# Fitting a minibinder to nuclear transport factor 2

How does a helix settle against a surface that is only partly greasy? This site on nuclear transport factor 2, from Agaricomycetes, mixes aromatic and aliphatic side chains with polar glutamines and a glycine-rich turn. A binder has to cover the nonpolar patches without stranding the polar groups between them.

Target sequence: MADEIAKQFVQYYYATFDQNRASLAPLYRPNSALTWEKDQFKGHEAIVEKLTSLPSGVVHQVSTLDAQPSNETVASILVMVTGALVIDDNQPMQFSQTFHLLPDGGSYYIFNDIFRLNLG

Starting binder, 93 residues: QELSNREIFEKLIREFEKQISLSKDPDIRENAAEEVRIQKEAAKNAKNDAEMNILVLLMKFLVLTMKRAVYLERERAERRRRRGRGGGRGRHR

Computed backbone of the complex, before any changes:
């Protein structure tokens, strides 16, 4: 069950990121946090502002996806993605991204989001 | 013939609404009903098939998450009923 939700979430997330990333705003809440490399952003407004400031010609190519429950009583899900990030015609860059999804009102939102380019 | 993204979206909306009806949690039902309105309006305003595809992906995600929420709701209710029936029965040996 967690694997199915994580897989569908990741498909939606990157398709939206690559096509119209401002539409990701409803996945984030005021208590959400993004770590983008060394920089940290708190709350859906700051997070979306950061994401929309990134280059527009981005394509994510997922290589691996792992998911597991992150809590014994709360139905939260930890998702780890590795893959390649292609910006315009540049060489693919390897990346890792972790999402911590918390349940809320019958759906999930991103409580924590950690992104890193794998440069070395 | 393959279903169009609009036909798939409509199918997913019906499945989502079915899942809403299975929940007994008024907060879940209220939030999900609002989500249905939002997604139907987004579909009405979608300009091309790429935008519809994004809505389809979102609805697939929302259907899965609602199914899980309904499942967990029932599991918690079953655990409460078993605890209520068996309460205070621990024998220490």
């Amino acid at each position: 069950m967690a694997d199915e939700i994580a897989k569908q979430f990741v498909q939606y997330y990157y398709a939206t990121f690559d096509q119209n990333r401002a539409s990701l705003a409803p996945l984030y809440r005021p208590n959400s946090a993004l770590t983008w490399e060394k920089d940290q952003f708190k709350g859906h407004e700051a997070i979306v502002e950061k994401l929309t400031s990134l280059p527009s010609g981005v394509v994510h190519q997922v290589s691996t996806l792992d998911a597991q429950p992150s809590n014994e009583t709360v139905a939260s899900i930890l998702v780890m993605v590795t893959g390649a990030l292609v910006i315009d015609d540049n060489q693919p860059m390897q990346f890792s991204q972790t999402f911590h999804l918390l349940p809320d009102g019958g759906s999930y939102y991103i409580f924590n989001d950690i992104f890193r380019l794998n440069l070395g | 013939q393959e279903l169009s993204n609009r036909e798939i979206f409509e199918k997913l909306i019906r499945e989502f609404e079915k899942q809403i009806s299975l929940s007994k949690d008024p907060d879940i039902r209220e939030n999900a009903a609002e989500e249905v309105r939002i997604q139907k309006e987004a579909a009405k305003n979608a300009k091309n098939d790429a935008e519809m595809n994004i809505l389809v992906l979102l609805m697939k995600f929302l259907v899965l998450t609602m199914k899980r929420a309904v499942y967990l709701e029932r599991e918690r209710a079953e655990r409460r009923r078993r605890r209520g029936r068996g309460g205070g029965r621990g024998r220490h040996r």

The structures and effects described here come from a computer model, and none has been checked by experiment.

The binder's third helix lies along a target helix running from Glu4 to Gln19, then reaches the target's Gly105–Gly106 turn and the strand carrying Tyr108. Every substitution is made in the binder, and each design is compared with the template, the best design up to that point.

## Ile54His and Ala69Met

How do isoleucine 54 to histidine and alanine 69 to methionine change affinity for the target?

Prediction: They probably lower it sharply. Ile54 nestles against target Tyr12, Ala15 and Gln19, whereas histidine keeps Tyr12 and hydrogen-bonds to Thr16. Met69 reaches beyond target Gly106 to Pro103 and Tyr108. Meanwhile, binder Leu57 and Thr65 lose their hydrogen bonds to target Gln8 and Gly106. The new contacts may come at the expense of the helix's overall fit.

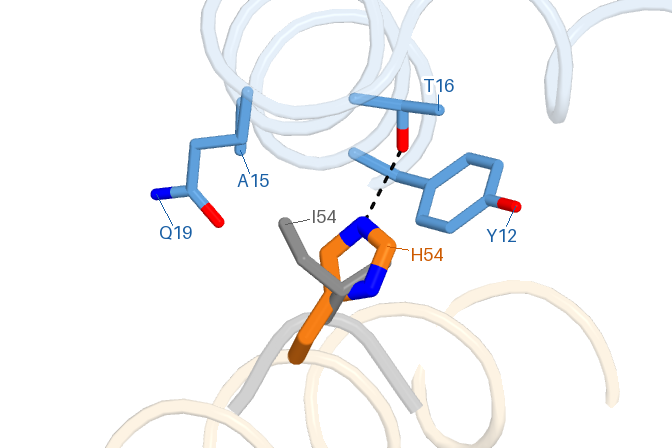
Isoleucine 54 to histidine near target Tyr12, Ala15, Thr16 and Gln19, with the old side chain gray, the new one orange and target residues blue. Here and below, any dashes link polar atoms that lie close in one sampled model; the text counts only contacts that most of the models share.

## Leu58Met and Arg76Asn

Which binds more strongly, the template or a design with leucine 58 to methionine and arginine 76 to asparagine?

Prediction: The template appears stronger. Both side chains at 58 touch target Tyr12, and neither at 76 makes lasting contact. The backbone of binder Leu57 loses its hydrogen bond to target Gln8. Flexible methionine may fit the ring less snugly, though the second substitution could also contribute.

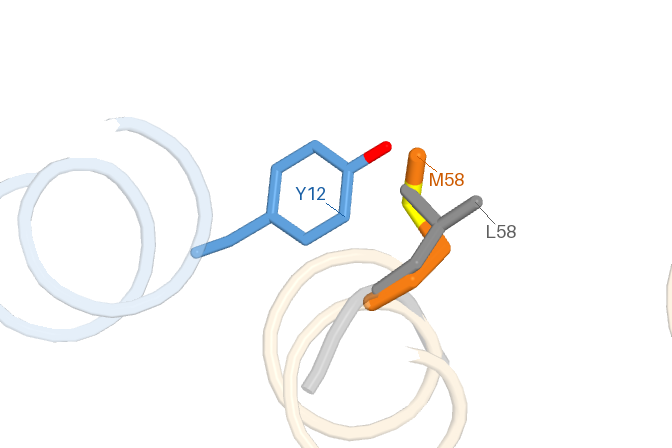
Leucine 58 to methionine beside target Tyr12.

## Asp27Thr and Leu64Ala

Do aspartate 27 to threonine and leucine 64 to alanine help or hurt?

Prediction: They help. Position 27, in the second helix, has no lasting target contact either way. Ala64 keeps leucine's contacts with target Glu4 and Ile5 but gives up Gln8, while binder Thr65 gains Ile5 and leaves Ser107. A smaller side chain may let the helix settle closer, although the two substitutions cannot be separated. The Leu57 hydrogen bond disappears here too, so it seems dispensable. This design becomes the template.

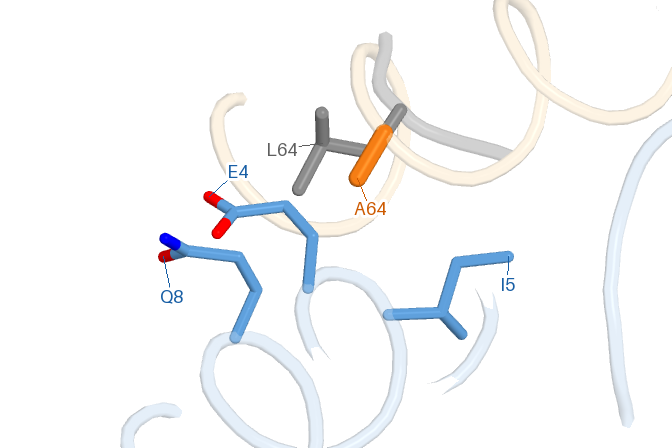
Leucine 64 to alanine beside target Glu4, Ile5 and Gln8.

## Leu58Asp

Does leucine 58 to aspartate raise binding?

Prediction: It doesn't; it lowers it. Aspartate still meets target Tyr12, but binder Thr65 loses touch with target Ile5. Pressing a carboxylate against an aromatic ring probably costs it water and replaces a favorable hydrophobic contact.

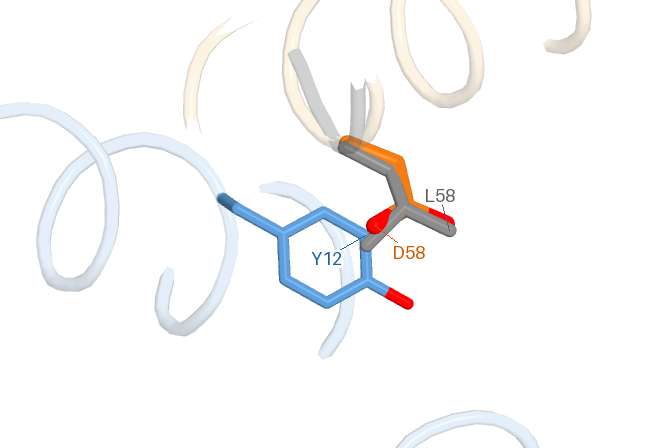
Leucine 58 to aspartate beside target Tyr12.

## Phe61Glu and Ala64Asn

Compared with the template, do phenylalanine 61 to glutamate and alanine 64 to asparagine improve binding?

Prediction: No, binding declines. Phe61 sits among target Ile5, Gln8 and Phe9. In the variant the binder docks differently, with Glu61 against target Ala15 and hydrogen-bonded to Gln19, and Asn64 out of steady contact. Two polar side chains presumably have little reason to stay on the greasy patch.

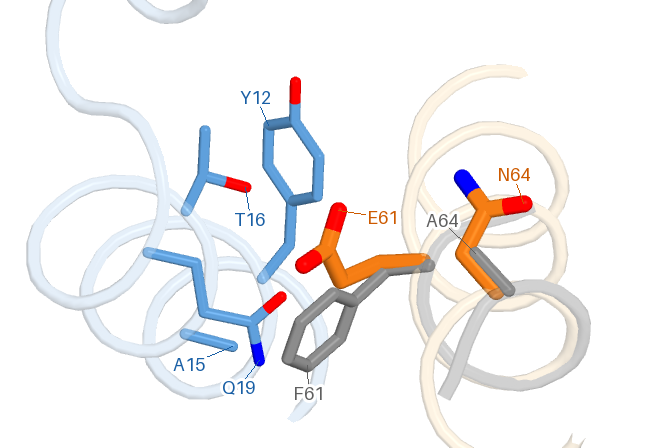
Phenylalanine 61 to glutamate and alanine 64 to asparagine near target Tyr12, Ala15, Thr16 and Gln19, with the old binder laid onto the variant's pose.

## Glu51Lys and Met66Gln

What do glutamate 51 to lysine and methionine 66 to glutamine do to affinity?

Prediction: They probably reduce it greatly, and the model finds no reliable placement for the binder. In the template, Glu51 only grazes target Gln19 and Met66 only grazes Gly106, so these contacts don't explain the loss. Reversing a charge or removing a hydrophobic side chain might disturb the binder's own fold.

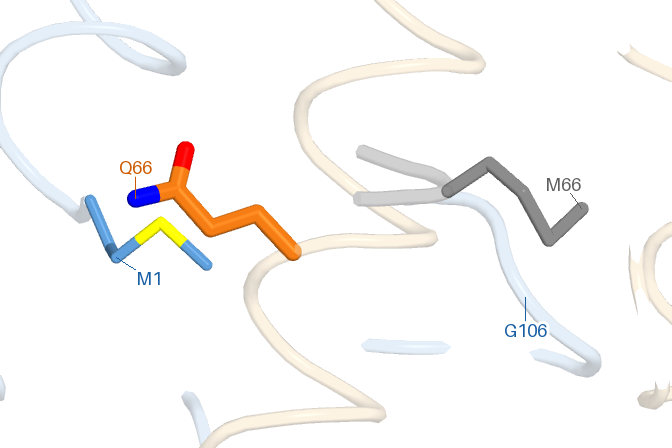
Methionine 66 to glutamine near target Met1 and Gly106, overlaid on the template's pose.

## Ile28Val

Which is the stronger binder, the template or the isoleucine 28 to valine design?

Prediction: Neither; they look equivalent. From the second helix, Ile28 touches target Gly106, and valine touches both Gly105 and Gly106. Either branched side chain seems adequate against this stretch of bare backbone. The template keeps isoleucine.

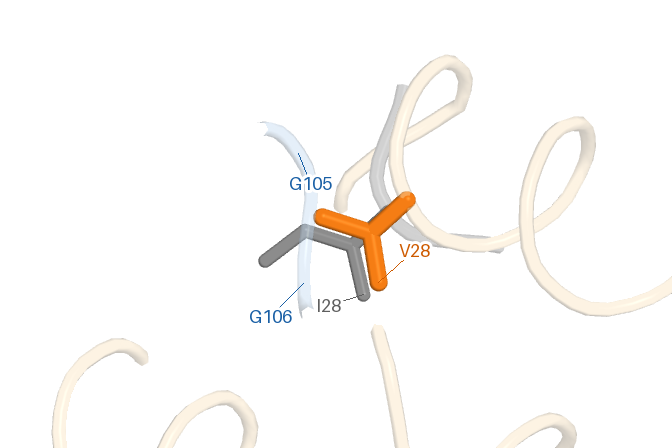
Isoleucine 28 to valine beside target Gly105 and Gly106.

## Glu51Tyr and Phe61His

Do glutamate 51 to tyrosine and phenylalanine 61 to histidine help or hurt?

Prediction: They hurt badly, leaving no dependable model of the complex. Histidine is aromatic, but smaller and more polar than phenylalanine, so it may be a poor partner for target Ile5 and Phe9. Position 51, at the fringe near target Gln19, could share the blame.

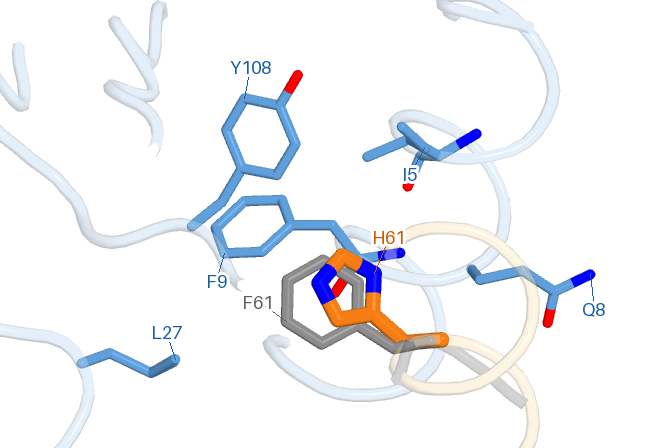
Phenylalanine 61 to histidine near target Ile5, Gln8, Phe9, Leu27 and Tyr108, overlaid on the template's pose.

## Arg37Lys

Does arginine 37 to lysine strengthen binding?

Prediction: It doesn't; binding is flat. This second-helix position makes no lasting target contact with either side chain, and the positive charge is preserved. The template is unchanged.

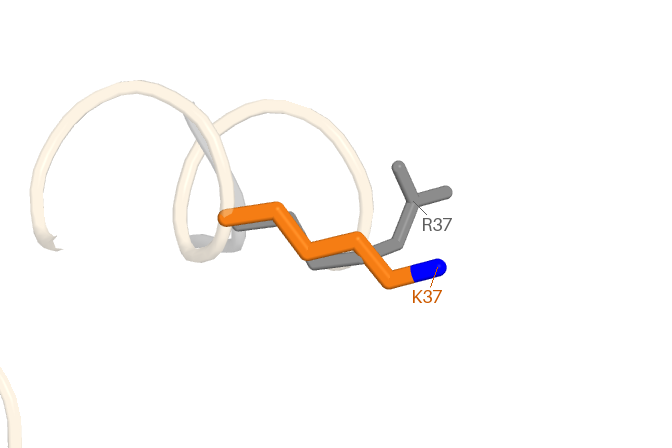
Arginine 37 to lysine, with no target residue close enough to draw.

## Thr65Ile

Does threonine 65 to isoleucine improve on the template's binding?

Prediction: No, binding falls steeply, and the binder's position becomes uncertain. Thr65 fits against target Ile5 and Tyr108 and hydrogen-bonds to the backbone of Gly106. Isoleucine removes the hydroxyl and adds bulk, and either change could matter in a close-fitting spot.

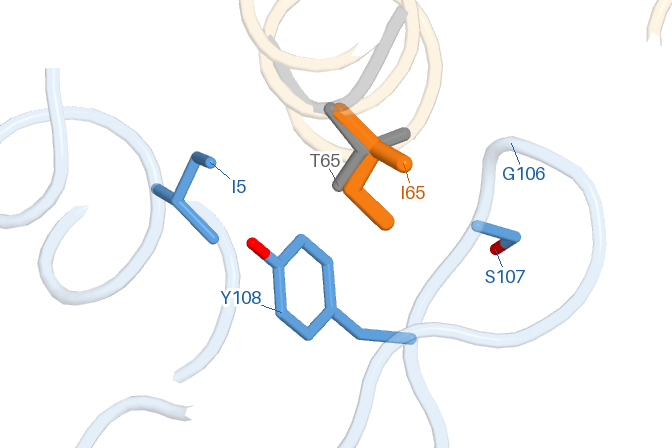
Threonine 65 to isoleucine near target Ile5, Gly106, Ser107 and Tyr108, overlaid on the template's pose.

## Phe61His and Ala69Asp

How does affinity respond to phenylalanine 61 to histidine with alanine 69 to aspartate?

Prediction: It probably drops. The binder shifts to another pose, where His61 meets target Ala15 instead of Ile5, Gln8 and Phe9. Asp69 loses alanine's faint contact with target Gly106. The move resembles that of Glu61, suggesting that a nonpolar ring helps hold the helix in register.

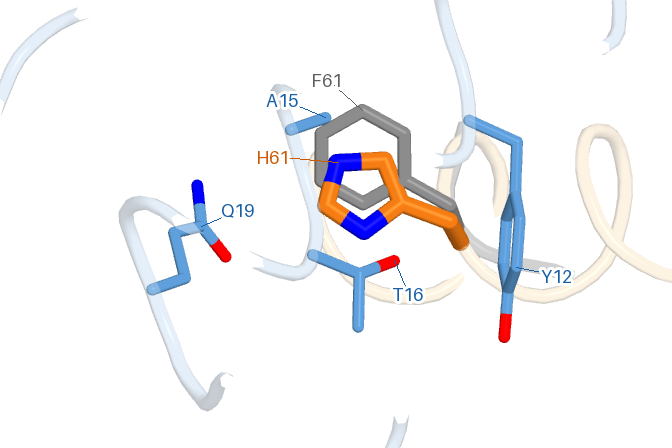
Phenylalanine 61 to histidine near target Tyr12, Ala15, Thr16 and Gln19, with the old binder laid onto the variant's pose.

## Thr65Ser

How does threonine 65 to serine rank against the template?

Prediction: The variant appears stronger. Serine keeps target Tyr108 but gives up Ile5 and the hydrogen bond to Gly106. Around it, binder Phe61 gains Tyr108, Ile28 regains Gly105, and Met66 rests more fully on Gly106. Removing a methyl group seems to let the neighbors close in, which suggests that isoleucine's problem is bulk more than a missing hydrogen bond. Ser65 joins the template.

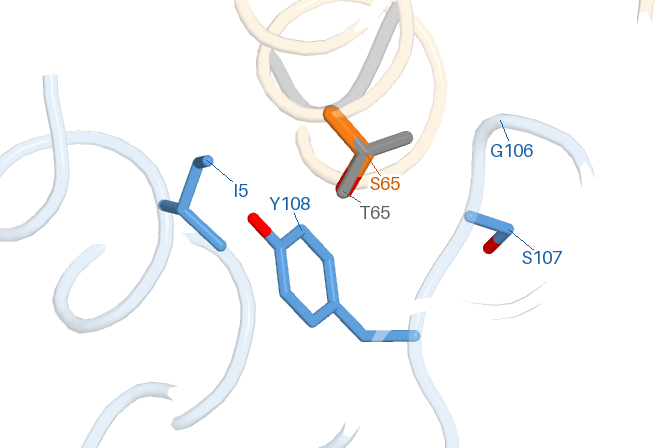
Threonine 65 to serine beside target Ile5, Gly106, Ser107 and Tyr108.

## Leu58Val and Ala64Arg

Do leucine 58 to valine and alanine 64 to arginine help or hurt?

Prediction: They hurt a great deal. Val58 still touches target Tyr12, and Arg64 adds Glu4 to alanine's contact with Ile5. Binder Phe61 gains Tyr12, but Ile54 loses it, and at the other end binder Arg68 and Tyr71 leave target Ile77 and Met1. A shorter residue at one position and a longer one at the other may tilt the helix.

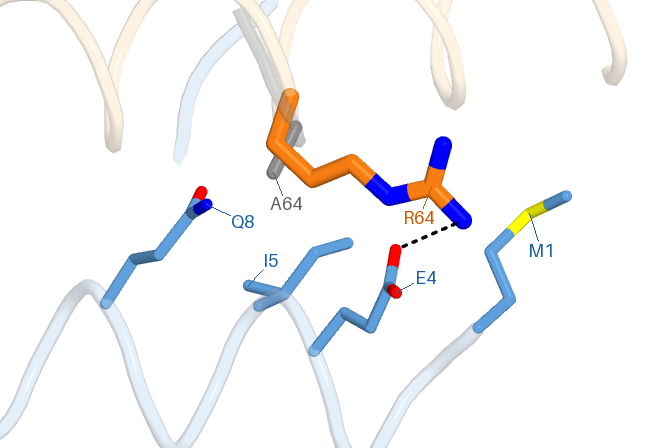
Alanine 64 to arginine beside target Met1, Glu4, Ile5 and Gln8.

## Ile54His and Leu62Thr

Do isoleucine 54 to histidine and leucine 62 to threonine raise binding?

Prediction: They don't; they lower it markedly, and no trustworthy docking emerges. Leu62 only brushes target Ser107, while Ile54 covers Tyr12, Ala15 and Gln19. Both His54 designs fare poorly, hinting that this patch prefers an aliphatic side chain, though neither tests histidine alone.

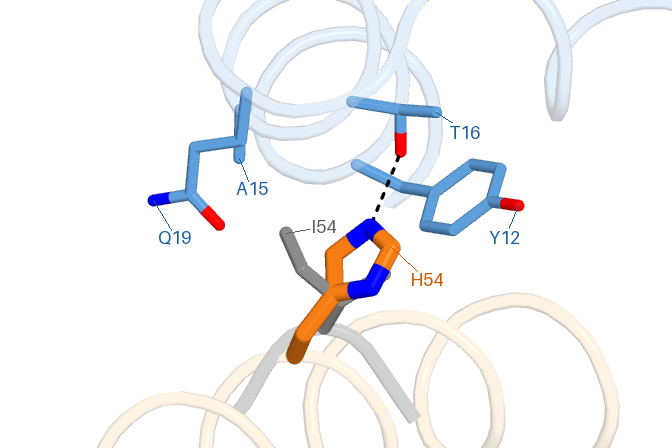
Isoleucine 54 to histidine near target Tyr12, Ala15, Thr16 and Gln19.

## Met66Leu and Arg68Leu

Compared with the template, do methionine 66 to leucine and arginine 68 to leucine improve binding?

Prediction: Yes, binding improves. Leu68 retains target Met1 and Ile5 but sheds arginine's contacts with Ala75 and Ile77 and its hydrogen bond to Tyr108. Leu66 sits more lightly on target Gly106, and binder Asn31 gains a hydrogen bond to the backbone of Gly105. Taking a charge out of nonpolar surroundings may help, but the credit belongs to the pair. Both leucines enter the template.

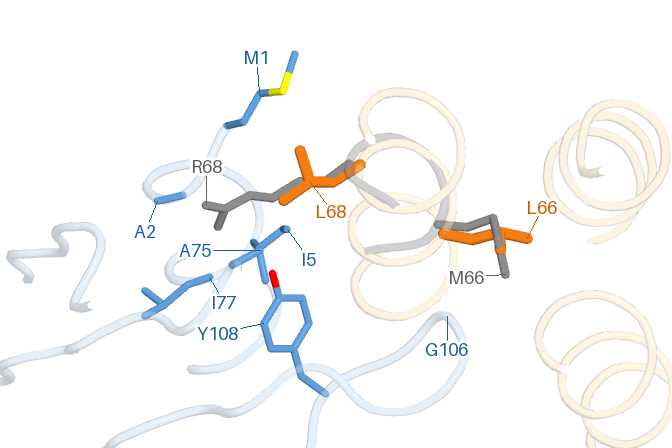
Arginine 68 to leucine and methionine 66 to leucine near target Met1, Ala2, Ile5, Ala75, Ile77, Gly106 and Tyr108.

## Leu57Lys and Leu68Tyr

How do leucine 57 to lysine and leucine 68 to tyrosine change affinity?

Prediction: They probably leave it unchanged. Lys57 keeps target Tyr12 and trades Gln11 for Ala15, its hydrocarbon stem perhaps standing in for leucine. Tyr68 covers target Met1 and Ile5 as leucine does. Both positions look tolerant, unless opposing effects cancel. Neither substitution is kept.

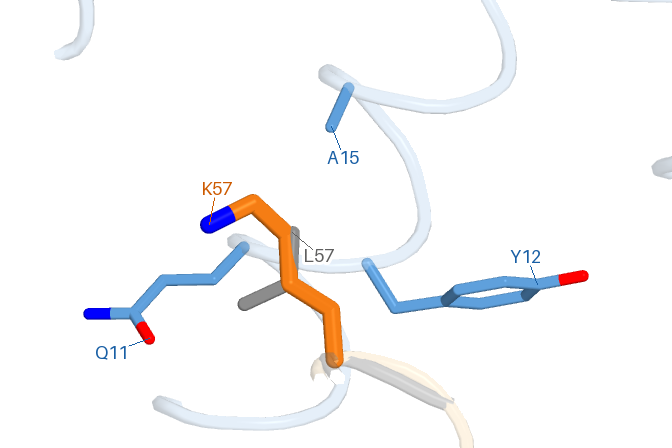
Leucine 57 to lysine beside target Gln11, Tyr12 and Ala15.

## What the target wants

The best design carries aspartate 27 to threonine, leucine 64 to alanine, threonine 65 to serine, methionine 66 to leucine and arginine 68 to leucine. It is predicted to bind far better than the starting design, with a confidently modelled interface.

Final sequence: QELSNREIFEKLIREFEKQISLSKDPTIRENAAEEVRIQKEAAKNAKNDAEMNILVLLMKFLVASLKLAVYLERERAERRRRRGRGGGRGRHR

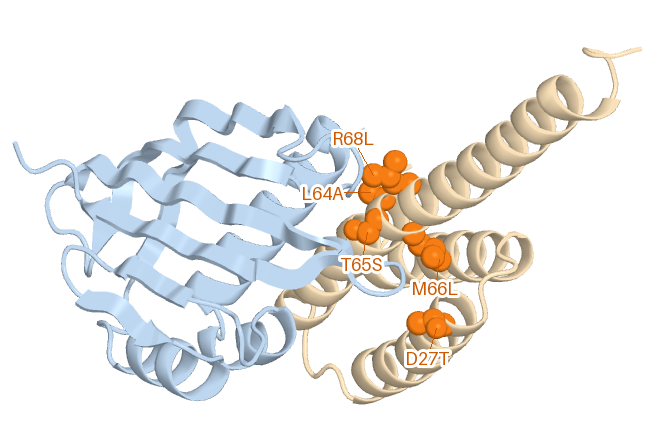
The final complex, with the target pale blue, the binder pale orange and side chains that differ from the start as orange spheres.

The predictions favor a largely nonpolar stripe along the binder's third helix. Ile54 and Leu58 cover target Tyr12, Phe61 sits among target Ile5, Gln8, Phe9 and Tyr108, and an uncharged residue at 68, leucine or tyrosine, covers target Met1 and Ile5. Between these, the model prefers small side chains: alanine at 64 and serine at 65. From the second helix, isoleucine or valine at 28 meets the target's glycine turn, where binder Asn31 supplies a hydrogen bond.

The clearest things to avoid, each tested alone, are a negative charge at 58 and added bulk at 65. Paired substitutions also argue against polar residues at 54 and 61 and larger ones at 64. Throughout, a close fit appears to matter more than any single hydrogen bond, since each predicted improvement gives one up.